Student: The target is the uncharacterized protein YLR179C from Saccharomyces cerevisiae: MSSAIVAKLNKEDIIKDTVKDLAFEILGELSVSYVDSDDIKLGNPMPMEATQAAPTIKFTPFDKSQLSAEDKLALLMTDPDAPSRTEHKWSEVCHYIITDIPVEYGPGGDIAISGKGVVRNNYIGPGPPKNSGYHRYVFFLCKQPKGADSSTFTKVENIISWGYGTPGAGAYDYIKENNLQLVGANYYMVENTTVDFNYDM

The starting antibody Fv, numbered sequentially along each chain, is: VH: QVQLVQSGAEVKKPGSSVKVSCKASGYTFTSYYMHWVRQAPGQGLEWIGAINPNSGNTAYNQKFKGRATITADKSTSTAYMELSSLRSEDTAVYYCAREPWGYSYGFDYWGQGTLVTVSS VL: QIQLTQSPSSLSASVGDRVTITCSASSSVRYMYWYQQKPGKAPKAWIYYASNLASGVPSRFSGSGSGTDYTLTISSLQPEDFATYYCQQYHSYPLTFGGGTKVEIK

Here is the predicted structure of the unmutated complex.
Amino acid sequence: MSSAIVAKLNKEDIIKDTVKDLAFEILGELSVSYVDSDDIKLGNPMPMEATQAAPTIKFTPFDKSQLSAEDKLALLMTDPDAPSRTEHKWSEVCHYIITDIPVEYGPGGDIAISGKGVVRNNYIGPGPPKNSGYHRYVFFLCKQPKGADSSTFTKVENIISWGYGTPGAGAYDYIKENNLQLVGANYYMVENTTVDFNYDM
Amino acid sequence: QVQLVQSGAEVKKPGSSVKVSCKASGYTFTSYYMHWVRQAPGQGLEWIGAINPNSGNTAYNQKFKGRATITADKSTSTAYMELSSLRSEDTAVYYCAREPWGYSYGFDYWGQGTLVTVSS
Amino acid sequence: QIQLTQSPSSLSASVGDRVTITCSASSSVRYMYWYQQKPGKAPKAWIYYASNLASGVPSRFSGSGSGTDYTLTISSLQPEDFATYYCQQYHSYPLTFGGGTKVEIK
């Protein structure tokens, strides 16, 4: 399970482009699902329209003993491909930040991620430019440092380059600066195929 | 770096037409919508319409449909807005503005504005 | 078409004051944006998706709201913040702006 997830992330350059030299260990399955859609599966394409409302996000640890009741989790969502896979002038784009997610198990042995914790940055659905190809939309689940005061975590006030002011800055910098530990990941791909000016919401 | 440079100020008589240009640089012109917005003196902002420079597809505020024509020239990375049958109430600063990711981020870069004065 | 009503239309405040500007939509919107405009200049992108600051916008600015009711707040007004602020919806065509709120320094 863990090795297959890491292998897929490597094959699609998620590790190279977003995780870089962070130490990490994938501790479970990060499930992301949208209304009227199946769960996303590591890198599947998604219709842009289907991703506009905030998804349901759950985490199922491989082994419950790897997380304690005192742990708090953070969810990050990022697009490293702004404005495209080959041009990174606006990368990374911050799409979601939730902190202080409690480790509380539901009946199926999963932890509810969405709808818990403190939303630091509201969900922004994928909106890649037309003719920019597929963008990767990456979700990271992190364990917060024990006893950390999350009010001191970096405020992301500009989604472009997560407000760091350097093209390519994003989730890596946030994880490193706030001493987060990466424990889960998933991603999907979106391209913009909307018809000009005739798109109904 | 992204720039939108508009043509210079114009003085027009009622009943005539004006064509304002907006030359884009620093990005892929055909990958972003171009919008036109106007502002009468001392008043707020009013959306005129938009174009996809790649396809030529347009959308117009109904208020201006029939008088406004928005076009784009891919070879020069230039958008145009032409307003016909001018009236004194068309006196305004006309802006072009880029939309970066379809519906997602609003208008991130604006031209400097072009004052169009309609008087007899 | 969706009408946006900004309140107040103008205000005058001292340096250091907390300033709040509201924008009410005639029906629910998903995408609300804010622009700052100084006299004689083009508007600048300021806040997008109701709460995200555009590049270079100082952290004393914040935005909030959902549905029909949105706010822009300046936590400690500075002299460079005098400007007119416009809200804008991108929920449906035609795209529409609020009437603007002019912020003046006492």

Tutor: All structures and binding outcomes here are computational predictions, and none comes from an assay.

Student: What does heavy-chain Y105H do?

Tutor: It is predicted to be neutral. This CDR-H3 mutation trades a phenol ring for a smaller imidazole, but neither version of the antibody finds a reliable position on the target. The starting design remains the parent sequence.

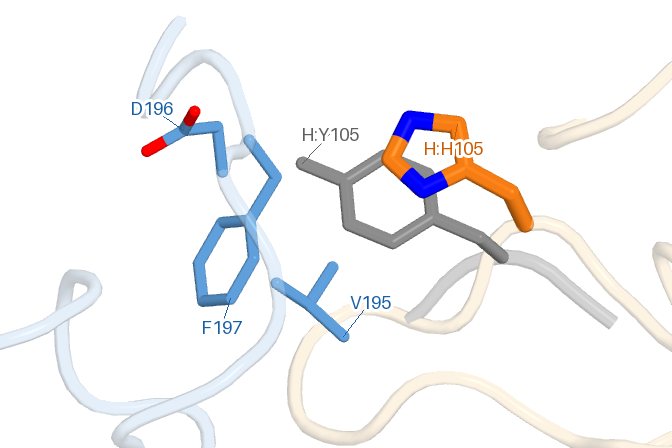
Heavy-chain Y105H near target V195, D196 and F197, with the parent overlaid on the mutant's pose, the old side chain in gray, the new in orange and target residues in blue. The close-ups each come from a single predicted structure, whose polar contacts are dashed; the text follows the consensus of the predictions, so the two can differ.

Student: What about heavy-chain E99D with P100L?

Tutor: The pair is predicted to be neutral too. Shortening an acid and replacing a rigid proline in CDR-H3 leaves the binding mode just as uncertain, so neither mutation is kept.

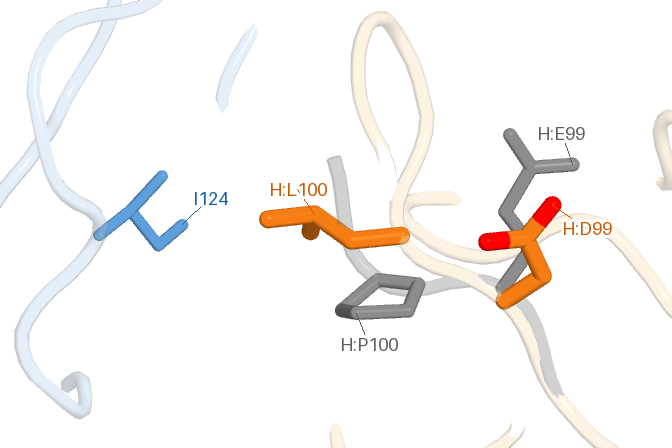
Heavy-chain E99D and P100L near target I124, with the parent overlaid on the mutant's pose.

Student: And heavy-chain R98K with light-chain S51Y and L53R?

Tutor: Again the prediction is neutral. CDR-H3 keeps its positive charge while CDR-L2 gains an aromatic ring and a basic side chain, yet no trustworthy interface emerges. The parent sequence stays.

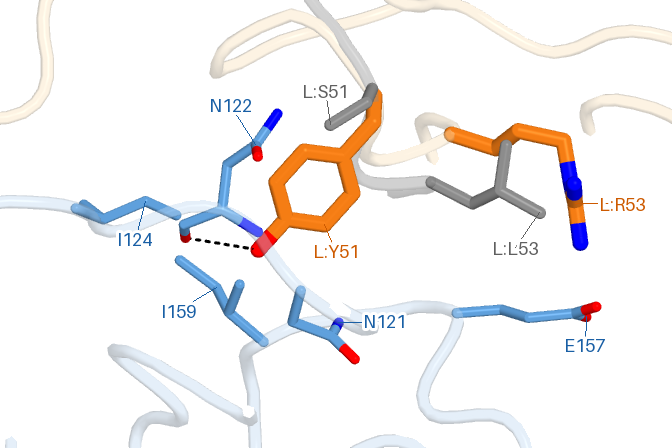
Light-chain S51Y and L53R with target N121, N122, I124, E157 and I159.

Student: What if heavy-chain R98K, E99D and Y105H are combined?

Tutor: Together they are predicted to be neutral. These fairly conservative CDR-H3 mutations leave the antibody as poorly placed as before, and they are dropped.

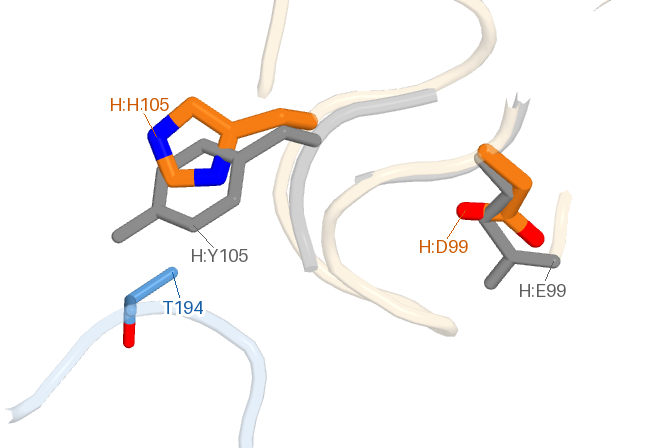
Heavy-chain E99D and Y105H near target T194, with the parent overlaid on the mutant's pose.

Student: How does heavy-chain W101Y with light-chain L53R fare?

Tutor: This mutant is predicted to be beneficial and becomes the parent sequence. Where there was no dependable binding mode, there is now a defined one. Light-chain R53 in CDR-L2 lies against target E157, forming a salt bridge that leucine cannot make, and their backbones share a hydrogen bond. Heavy-chain Y101 in CDR-H3 makes no lasting target contact. The charge pairing plausibly helps, but L53R also appears in an earlier neutral mutant, so it cannot simply take the credit.

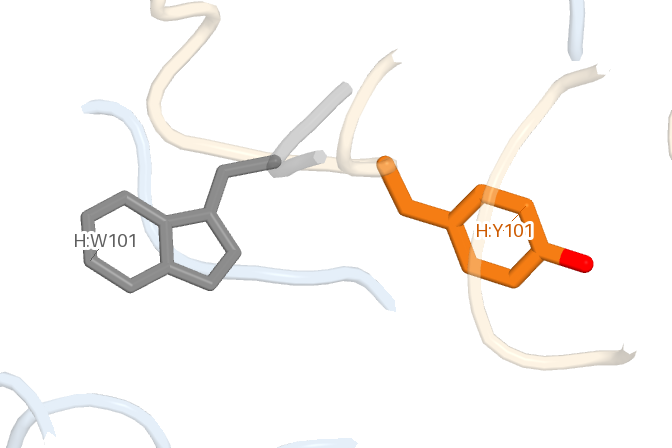
Heavy-chain W101Y, with the parent overlaid on the mutant's pose and no target residue close enough to draw.

Student: What happens with heavy-chain Y105L?

Tutor: It is predicted to be deleterious and is not kept. The tyrosine rests against target I159 and I160, and with leucine the antibody loses its defined placement. Leucine is hydrophobic too, so this patch may prefer the shape or reach of a flat ring.

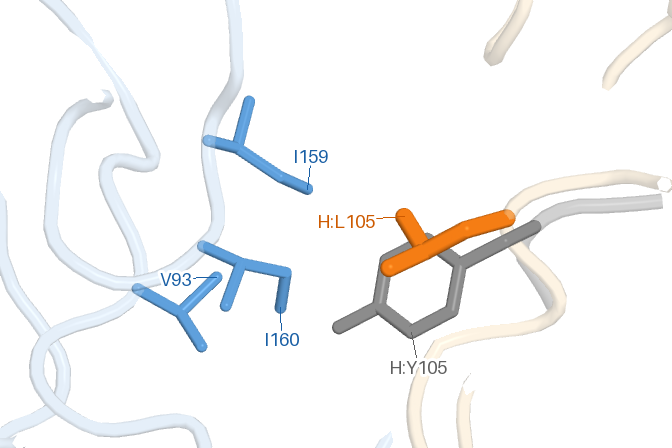
Heavy-chain Y105L with target V93, I159 and I160.

Student: And heavy-chain Y101W, restoring the tryptophan?

Tutor: The reversion is predicted to be deleterious, so Y101 stays. The binding mode becomes uncertain even with light-chain R53 present, which shows that heavy-chain W101Y matters to the earlier gain. Contacts do not explain this, since the tyrosine has no steady hold on the target. Perhaps the bulkier indole disturbs the loop's shape.

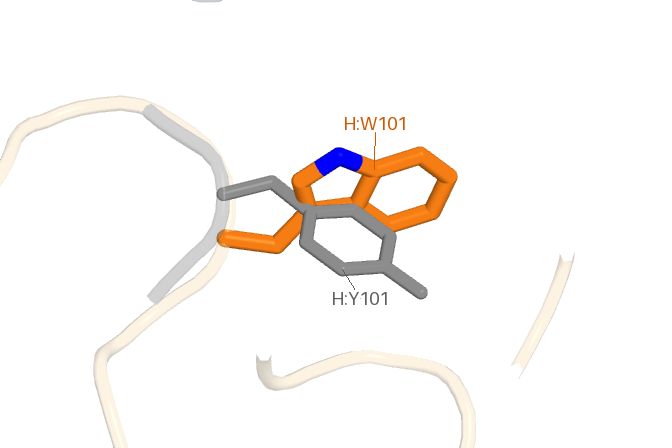
Heavy-chain Y101W, with the parent overlaid on the mutant's pose and no target residue near enough to show.

Student: What does heavy-chain Y103M do?

Tutor: It is predicted to be deleterious, and the parent sequence stands. This CDR-H3 tyrosine nestles against target V93, H95, G127, P128 and P129. It hydrogen-bonds to target D79, H95 and Y137, and its backbone pairs with that of G127. With methionine, no convincing complex forms. The site probably needs both a ring for packing and a hydroxyl for its polar groups, and methionine has neither.

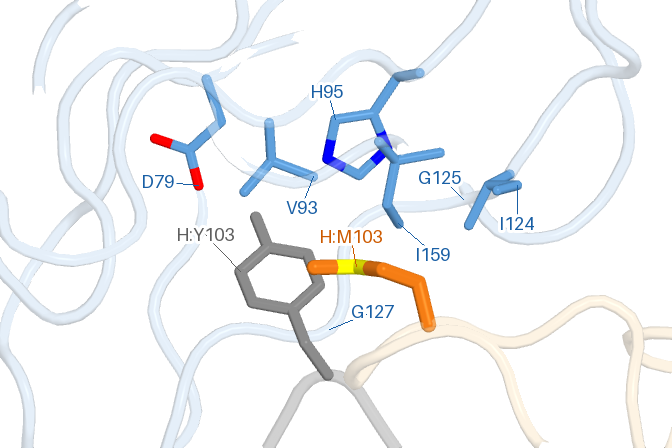
Heavy-chain Y103M with target D79, V93, H95, I124, G125, G127 and I159.

Student: How about heavy-chain N54D and P100F with light-chain S51Y?

Tutor: The combination is predicted to be beneficial, and all three enter the parent sequence. Heavy-chain F100 in CDR-H3 presses against target W90 and P129, nonpolar surfaces that the proline did not engage. Light-chain S51 only grazed target N122, whereas Y51 lies against target N121 and hydrogen-bonds to it. Heavy-chain position 54 in CDR-H2 makes no stable contact before or after, and light-chain Y48 loses a hydrogen bond to the backbone of target I159. The added packing may explain the gain, but no mutation is tested alone.

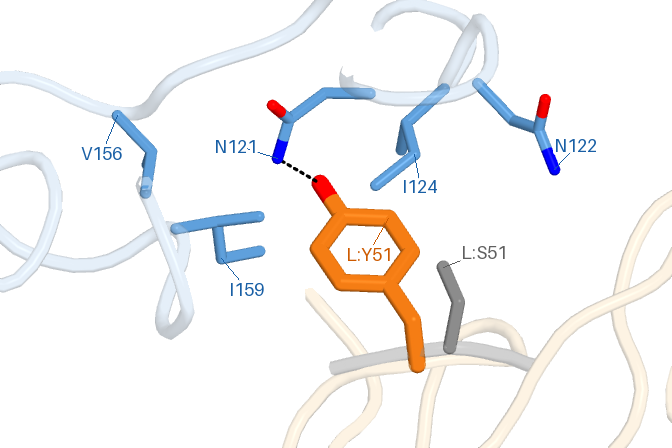
Light-chain S51Y with target N121, N122, I124, V156 and I159.

Student: What do heavy-chain E99D and Y105H do in this background?

Tutor: They are predicted to be neutral and are not carried forward. Neither acid at heavy-chain 99 holds the target, and H105 only brushes target I160, where tyrosine sat snugly.

Elsewhere, heavy-chain Y101 gains contact with target P129, light-chain Y31 meets target M201, and the light-chain S92 backbone hydrogen-bonds to target D200. Meanwhile, light-chain Y48 and Y49 lose their packing against target I159 and I124, respectively, and light-chain Y51 loses its hydrogen bond to target N121. These shifts may roughly cancel.

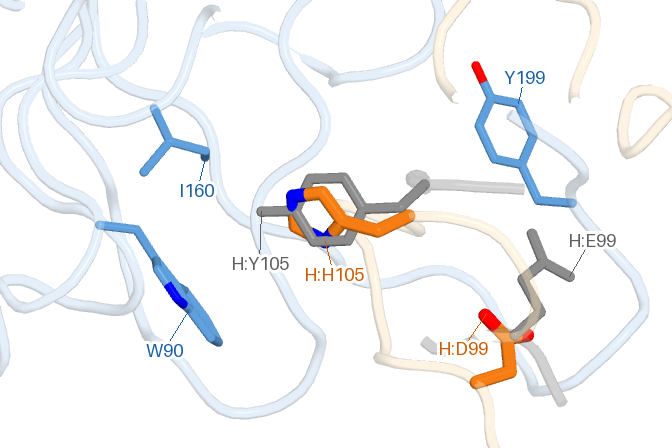
Heavy-chain E99D and Y105H with target W90, I160 and Y199.

Student: And heavy-chain Y103M on the current parent sequence?

Tutor: Here it is predicted to be strongly deleterious, so tyrosine stays. Y103 still hydrogen-bonds to target D79, H95 and Y137 and fits against V93, H95 and G127, while the methionine mutant again has no reliable placement. The contacts added elsewhere apparently cannot replace this anchor.

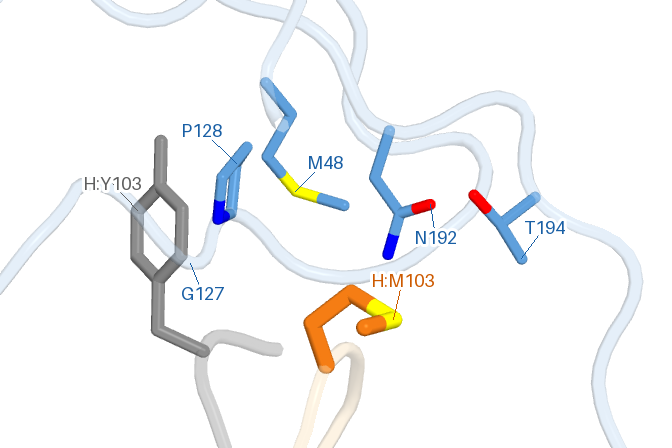
Heavy-chain Y103M near target M48, G127, P128, N192 and T194, with the parent overlaid on the mutant's pose.

Student: What about heavy-chain S104D, next door?

Tutor: That is also predicted to be strongly deleterious and is discarded. The serine has no persistent target contact, yet aspartate leaves the binding mode unresolved, so direct contacts give no explanation. A larger, charged side chain beside heavy-chain Y103 might distort CDR-H3 or be costly to bury.

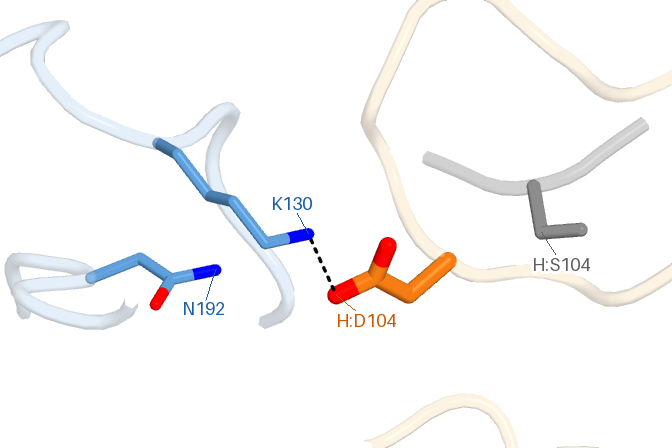
Heavy-chain S104D with target K130 and N192.

Student: How does heavy-chain F100I with light-chain Y90M turn out?

Tutor: It is predicted to be beneficial, giving a new parent sequence. Heavy-chain I100 meets target W90 and P129 just as phenylalanine did, so that contact does not require an aromatic ring. In CDR-L3, light-chain Y90 only skimmed target Y199, and M90 has no steady contact. The contacts do not reveal why the mutant improves, or which mutation is responsible.

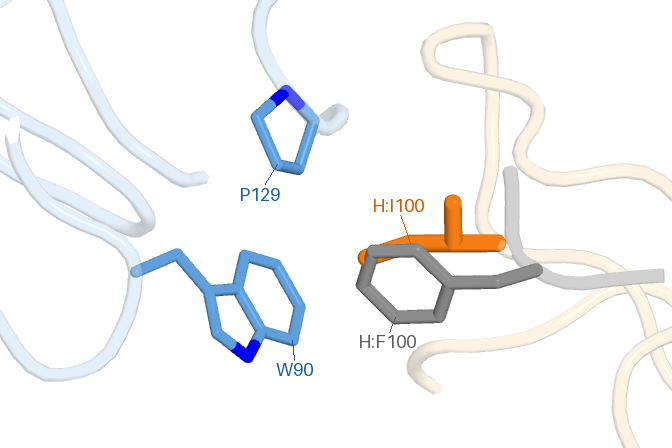
Heavy-chain F100I with target W90 and P129.

Student: What does light-chain P94I do?

Tutor: It is predicted to be deleterious, so proline stays. This CDR-L3 proline does not engage the target, and isoleucine makes only glancing contact with target M201. Heavy-chain S31 and Y32 gain packing against target W90, and heavy-chain Y33 against target N198. However, target D196 loses its packing with heavy-chain Y33 and N52 and its hydrogen bond with heavy-chain S55. Proline may hold a loop shape that indirectly supports that grip.

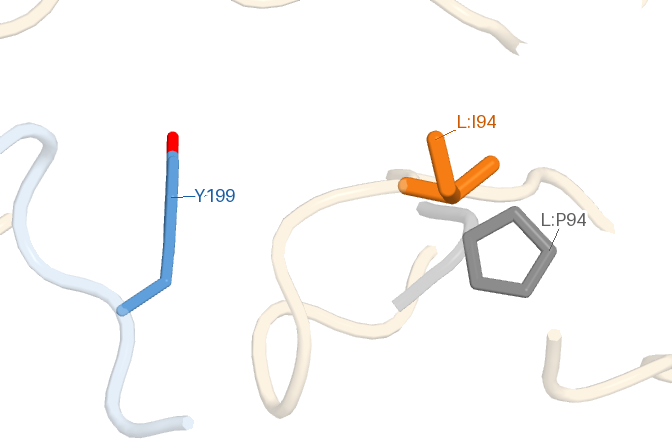
Light-chain P94I with target Y199.

Student: Which design is best overall?

Tutor: The one carrying heavy-chain N54D, P100I and W101Y with light-chain S51Y, L53R and Y90M. Its predicted binding is far better than the starting design's, although confidence in the modelled interface is only moderate.

Its sequence is: VH: QVQLVQSGAEVKKPGSSVKVSCKASGYTFTSYYMHWVRQAPGQGLEWIGAINPDSGNTAYNQKFKGRATITADKSTSTAYMELSSLRSEDTAVYYCAREIYGYSYGFDYWGQGTLVTVSS VL: QIQLTQSPSSLSASVGDRVTITCSASSSVRYMYWYQQKPGKAPKAWIYYAYNRASGVPSRFSGSGSGTDYTLTISSLQPEDFATYYCQQMHSYPLTFGGGTKVEIK

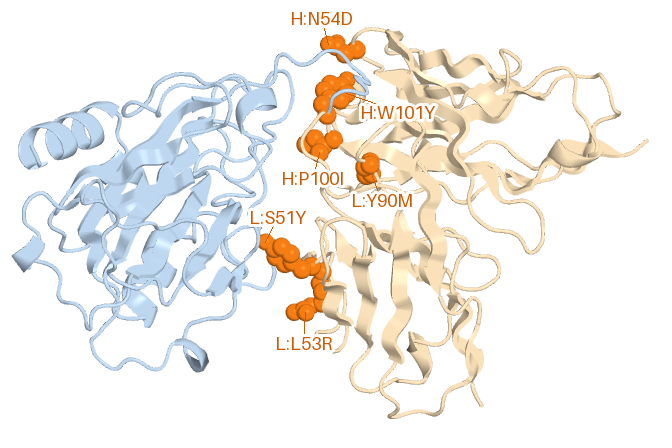
The final complex, with the target in pale blue, the antibody in pale orange and side chains that differ from the start as orange spheres.

Student: So what does this target want from a binder?

Tutor: The predictions favor a CDR-H3 built around heavy-chain Y103, which in the final model sits against target V93 and G127 to P129 and hydrogen-bonds to H95. Around it, they favor a hydrophobic side chain at heavy-chain 100 for target W90 and P129, although leucine with E99D does not rescue the starting design. They also favor a ring at heavy-chain 105 beside target I160.

Light-chain R53 supplies a positive charge for target E157, while light-chain Y31, Y48, Y49 and Y51 cover the nonpolar surface of target I124 and I159. Heavy-chain Y33, N52, S55 and N57 offer hydrogen bonds to target D196, and heavy-chain Y33 and light-chain Y93 lay rings against target F197. Most of these supporting positions are never mutated, so their roles rest on the modelled structure.

The mutations to avoid are methionine at heavy-chain 103 and aspartate at 104 above all, then tryptophan at heavy-chain 101, leucine at 105 and isoleucine at light-chain 94. The predictions favor keeping heavy-chain Y101 and S104 and light-chain P94, which suggests that a loop residue can matter even when it has little direct contact with the target.